# Side-chain requirements of a minibinder for an alphaproteobacterial thioesterase

The starting design is a 64-residue minibinder that lays its single strand alongside a strand of its target, a thioesterase from Alphaproteobacteria.

Target sequence: MVLPLGKPMLEMVVGADWLDELDHVSFLQHQRMADRATEILWRNAGGPPFTAASPTALVMIDVRARYARELRLDETVAVHTRVTKVDHRRLWLTHSLVCEGAVATTVDILALCFDAGKRRAALWPEAMMEKFQHWSVGSATVEP

Starting design: SKEIRFHVGPMGFEEFIELLKKVAEEGDEKAKKELVENNRFIPPDKTDEELEEYVERIAKFFFR

Backbone model:
Amino acid sequence: MVLPLGKPMLEMVVGADWLDELDHVSFLQHQRMADRATEILWRNAGGPPFTAASPTALVMIDVRARYARELRLDETVAVHTRVTKVDHRRLWLTHSLVCEGAVATTVDILALCFDAGKRRAALWPEAMMEKFQHWSVGSATVEP
Amino acid sequence: SKEIRFHVGPMGFEEFIELLKKVAEEGDEKAKKELVENNRFIPPDKTDEELEEYVERIAKFFFR
């Protein structure tokens, strides 16, 4: 398995508040870490806050997750994000949660640009499209 | 290792997860119907019964 290079989108230490009653980090918590990385990428692309009137929102229409390793208290998790493809209405992301030199979890996301006010698919604003296209080159890890 | 595929739809991720928890832990029928409606934006075509089954399966995966 190929480890990501570069600066992670997000890096955090697993604290006690991430544990369930059996002192495990549930798979849901892995998804939350990935979702936080998506939010950072969105803000760095210039994405507007989500509102009922927003013409641009990011809707995750397909998520595929593979959980290969547990995460444990006090471990450092680095989330590396790649834009693998983009078109006028869609964005493909891959998050890799790296811990102890190995990929613990991979999350592949297909996102749709959505006009929340009109409740239909929309086009990425040009400035956002340019950032997504830039980030997609060579499938490089996107730095925050 | 474990694998899952799911669809969040227009609902925000944390709202989606909170409703799934209500379905898994309380059998909340209102939450289930809200998730079914949220998922209608996601192909392929599914009946209400198929969407309810899907919602229950995802809820159990995350909150079993």

Binder residues 2 to 9 make backbone hydrogen bonds along the target from Y67 to M60. The binder's first and third helices meet a target helix bearing F27, L28, Q31, R32 and D35, while its second helix reaches target I61. All structures here are computer models, and the effects on binding are predicted from them, not measured.

## The paired strand and the face of the target helix

Modelling suggests that, upon F13L+E25Q, the binder gains affinity for the target. In the first helix, L13 keeps the phenylalanine's contacts with target Q31, R32 and D35 but no longer reaches M60. Binder position 25 has no stable contact before or after. A smaller hydrophobic side chain may fit better against the target helix, though neither change is tested alone. This candidate becomes the current lead.

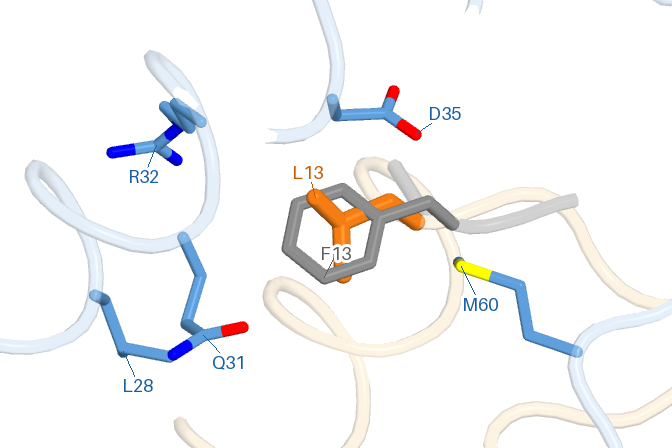
F13L, with the old side chain in gray, the new one in orange, and target L28, Q31, R32, D35 and M60 in blue. Each close-up shows one of several predicted models, with close polar atoms joined by dashes; the text counts only contacts that most of the models share.

Engineered into the current lead, K2I+I17A is predicted to loosen binding greatly. In the lead, binder K2 rests on target F27 and pairs with the Y67 backbone, while binder I17 covers target L28 and R32. The candidate cannot be placed reliably, so its contacts are unknown. Alanine may be too small to fill the space between the helices.

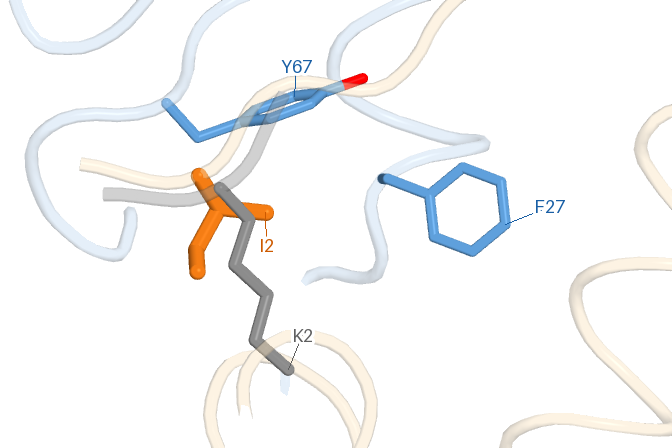
K2I beside target F27 and Y67.

In the models, F6I+F41Q appears to compromise binding severely. Binder I6 keeps its hold on target V63 but loses the contact the ring made with Q31, and the backbone bond from binder V8 to target M60 disappears. Position 41 only grazes target R119 in either form. The lost ring at position 6 is a plausible cause, although the changes are not separated.

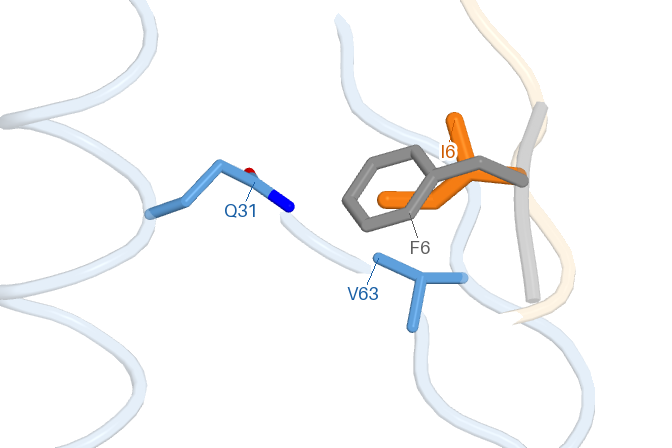
F6I with target Q31 and V63.

Once F6Y+L13F+E14V is made, the binder is expected to grip the target far more loosely than the current lead does. Y6 adds a hydrogen bond to target Q31, and F13 regains target M60, but V14 gives up the salt bridge to target R32. Losing that charge pair, perhaps with crowding from the larger side chains, may outweigh the added contacts.

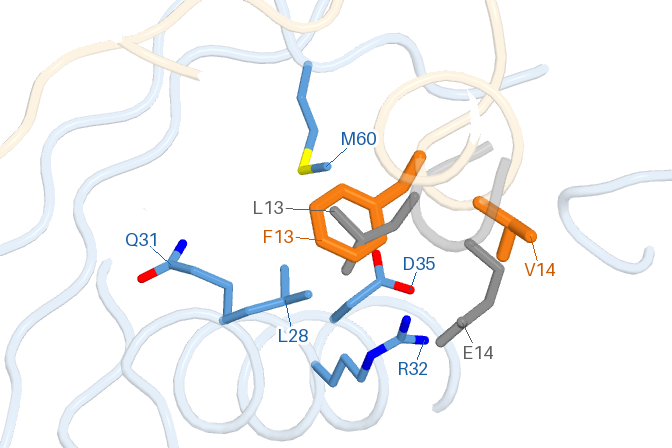
L13F and E14V with target L28, Q31, R32, D35 and M60.

Modelling suggests that E14D+E26N costs the binder much of its affinity. No dependable binding mode emerges. In the lead, binder E14 pairs with target R32, whereas binder E26 makes no lasting contact. Aspartate keeps the charge but is one methylene shorter, so it may fail to reach the arginine.

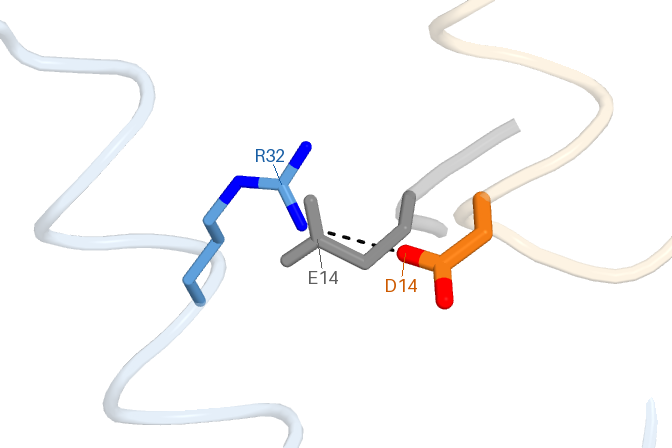
E14D next to target R32.

Built into the current lead, K2I+V8I+E18K tightens predicted binding. Binder I2 preserves the lysine's contacts with target F27 and Y67, and position 18 stays off the interface. I8 keeps its backbone bond and packing with target M60 and now also reaches V63, while binder S1 gains target R66. The extra carbon at position 8 may improve the hydrophobic fit, though credit cannot be assigned. All three changes are carried forward, and the presence of K2I here points to I17A as the likelier source of the earlier loss.

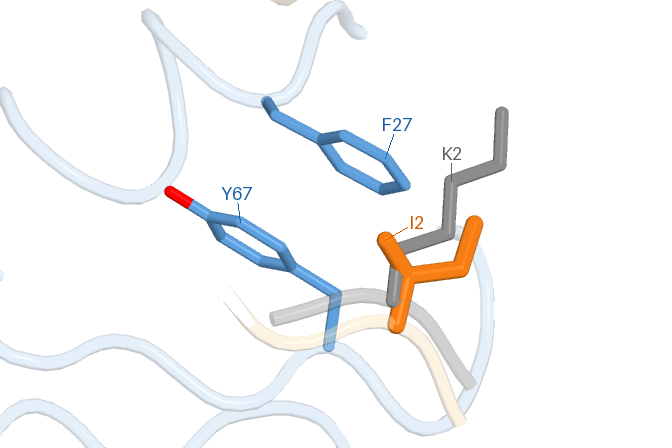
K2I shown against target F27 and Y67.

## Around target M60 to R64

By prediction, H7Y+I58M appears to compromise binding badly. Y7 still lies against target D62 but loses the histidine's packing and hydrogen bond with target I61. Binder position 58 has no persistent contact with either side chain. The backbone bond from binder I8 to target M60 also goes, and these contacts alone cannot say which change is responsible.

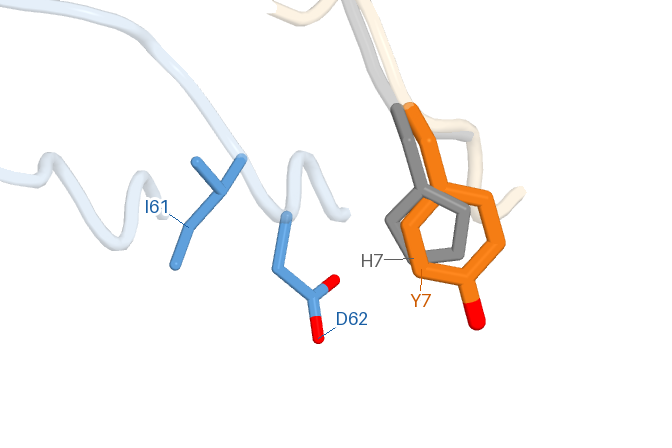
H7Y with target I61 and D62.

With I4V+R5E+F63M in place, the binder is expected to hold the target much more loosely than the current lead does. Binder R5 had formed a salt bridge with target D62 while lying near the like charge of R64, and E5 pairs with R64 instead. V4 keeps its backbone bond to target A65 and touches Y67, and M63 still meets target L28. The bond from binder I8 to target M60 is again lost. Relieving an apparent repulsion thus guarantees nothing, possibly because the D62 pairing is worth more.

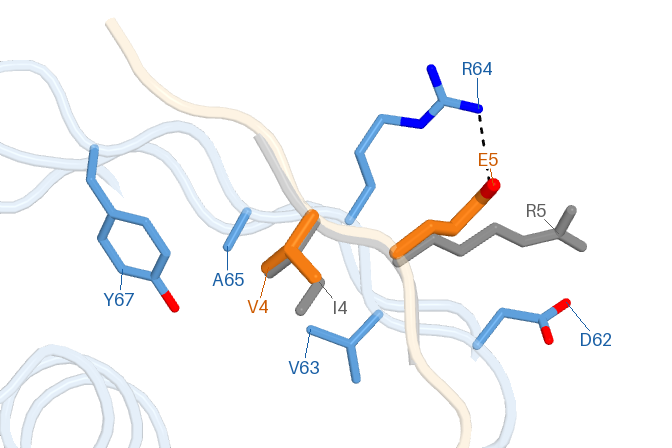
I4V and R5E along target D62, V63, R64, A65 and Y67.

Modelling suggests that, upon H7Y alone, the binder roughly retains its affinity. Tyrosine again gives up target I61 and keeps D62, but this time the backbone bond from binder I8 to target M60 survives. The histidine's own hydrogen bond therefore seems dispensable. The change is not carried forward.

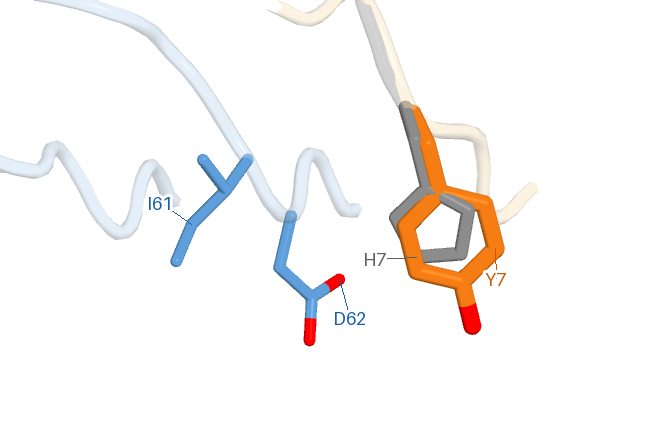
H7Y beside target I61 and D62.

Introduced by itself into the current lead, I58M is predicted to loosen binding sharply. Neither side chain at this third-helix position makes steady contact with the target, yet binder I8 loses its bond to target M60 and binder P10 leaves target F114. This change is enough to account for the loss seen with H7Y+I58M. Replacing a branched side chain with flexible methionine may disturb the internal packing that positions the binder's loop.

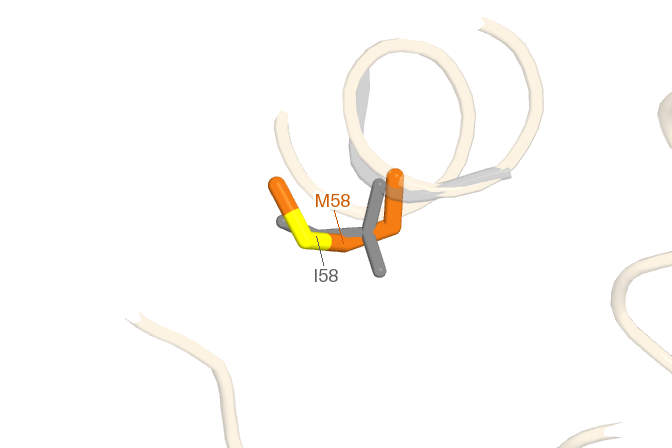
I58M in the binder, with no target residue near enough to draw.

## The flanks of the strand pair

In the models, F41Y+F62Y appears to weaken binding greatly. In the current lead, binder F41 sits in a hydrophobic patch formed by target V59, I61, L112 and F114. Y41 leaves it and hydrogen-bonds to target R119. Y62 keeps target F27 and L28 and adds a hydrogen bond to Y67. The new polar contacts probably fail to repay the lost burial at position 41, although either hydroxyl could contribute to the loss.

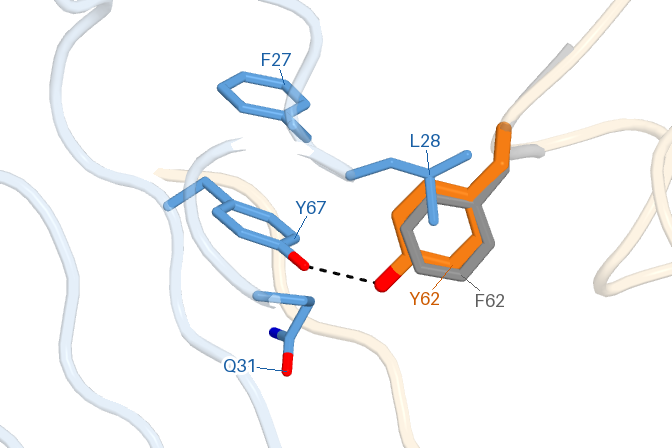
F62Y among target F27, L28, Q31 and Y67.

Once I4D+I17L is made, the predicted grip is far looser than that of the current lead. The models settle on no trustworthy arrangement. Binder I4 had paired with the backbone of target A65, and aspartate, charged and a poor strand former, may undermine that pairing. Leucine could also fit target L28 and R32 less well than binder I17 does.

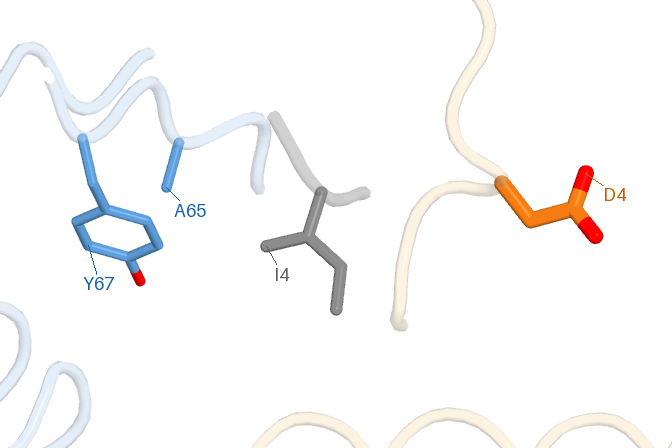
I4D laid onto the earlier design's pose, with target A65 and Y67.

Modelling suggests that, upon P43F, the binder gains affinity. Neither proline nor phenylalanine at this loop position contacts the target consistently. Elsewhere, binder H7 gains a hydrogen bond to target D62, and binder F41 loses touch with target I61. These shifts do not clearly explain the gain, which may arise from a freer loop backbone or better packing within the binder. The candidate becomes the current lead.

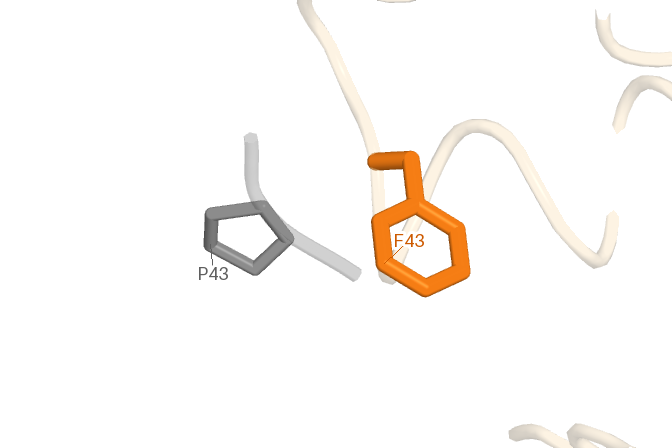
P43F in the binder, with no target residue close enough to appear.

Engineered into this lead, I8Q+F62N greatly loosens computed binding. Q8 holds on to target M60 but no longer reaches V63, and N62 keeps target L28 but loses F27. Binder P10 also parts from target F114, and binder H7 loses its hydrogen bond to target D62. Both changes put polar amides against hydrophobic surface, a likely penalty that a new salt bridge from binder E3 to target R64 does not offset.

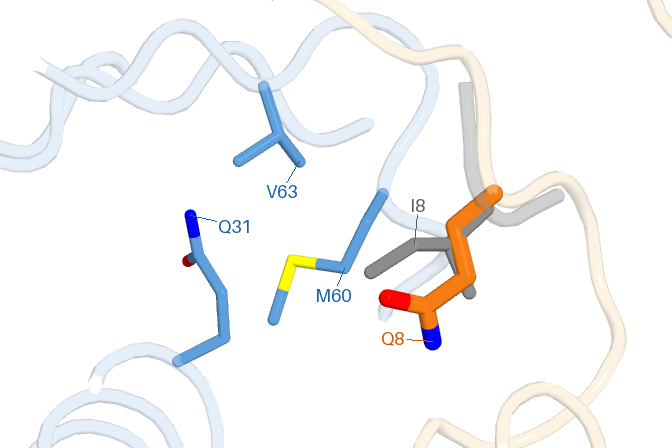
I8Q with target Q31, M60 and V63.

## The middle of the strand and the surrounding helices

As modelled, F6I+H7T+E14W appears to compromise binding heavily. The candidate has no reliable placement from which to read contacts. It removes the binder ring that lay on target Q31 and V63, the histidine that bonded to target I61 and D62, and the glutamate that paired with target R32. The result agrees with earlier losses involving positions 6 and 14, without isolating either.

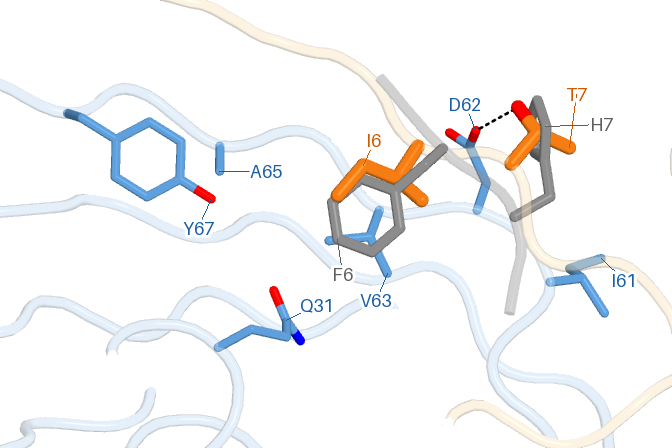
F6I and H7T with target Q31, I61, D62, V63, A65 and Y67.

After R5K+I42L+F62W, the binder is expected to grip much more weakly than the current lead does. K5 loses the salt bridge to target D62 yet stays near the positive charge of R64. L42 still touches target I61, while W62 retains target L28 but loses F27. Lysine may lack the reach of arginine, and tryptophan may be too bulky for its site. Here too, binder E3 gains a salt bridge to target R64 without rescuing the candidate.

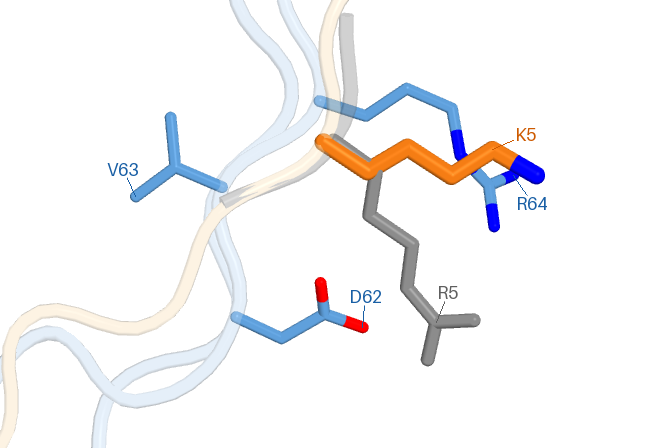
R5K near target D62, V63 and R64.

## What the target wants from a binder

The best design overall is the P43F candidate, which carries K2I+V8I+F13L+E18K+E25Q+P43F. It is predicted to bind far better than the starting design, and its interface is modelled with confidence.

Final design: SIEIRFHIGPMGLEEFIKLLKKVAQEGDEKAKKELVENNRFIFPDKTDEELEEYVERIAKFFFR

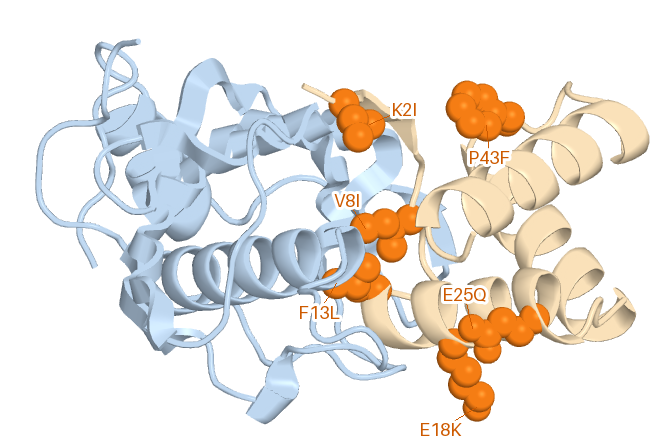
The whole final complex, with the target in pale blue, the binder in pale orange, and side chains that differ from the start as orange spheres.

The predictions favor a binder whose positions 2, 4, 6, 8 and 9 pair with the target backbone from Y67 to M60. Isoleucine suits positions 2, 4 and 8, and phenylalanine at 6 spans target Q31 and V63. The bond from position 8 to target M60 is worth preserving, since every candidate that loses it is predicted to bind much more weakly.

Around this strand, the models prefer hydrophobic side chains: binder L13 and I17 against the target helix, F61 to F63 over target F27 and L28, and P10 and F41 beside target F114. They also favor arginine at 5 for target D62 and glutamate at 14 for target R32, whereas position 7 accepts histidine or tyrosine. Most of these preferences are inferred from combined changes.

The predictions argue against polar side chains at 4, 8, 41 and 62, and against assuming that a conservative swap or an added hydrogen bond is harmless. Positions without direct contact matter as well, since single changes favor isoleucine over methionine at 58 and phenylalanine over proline at 43.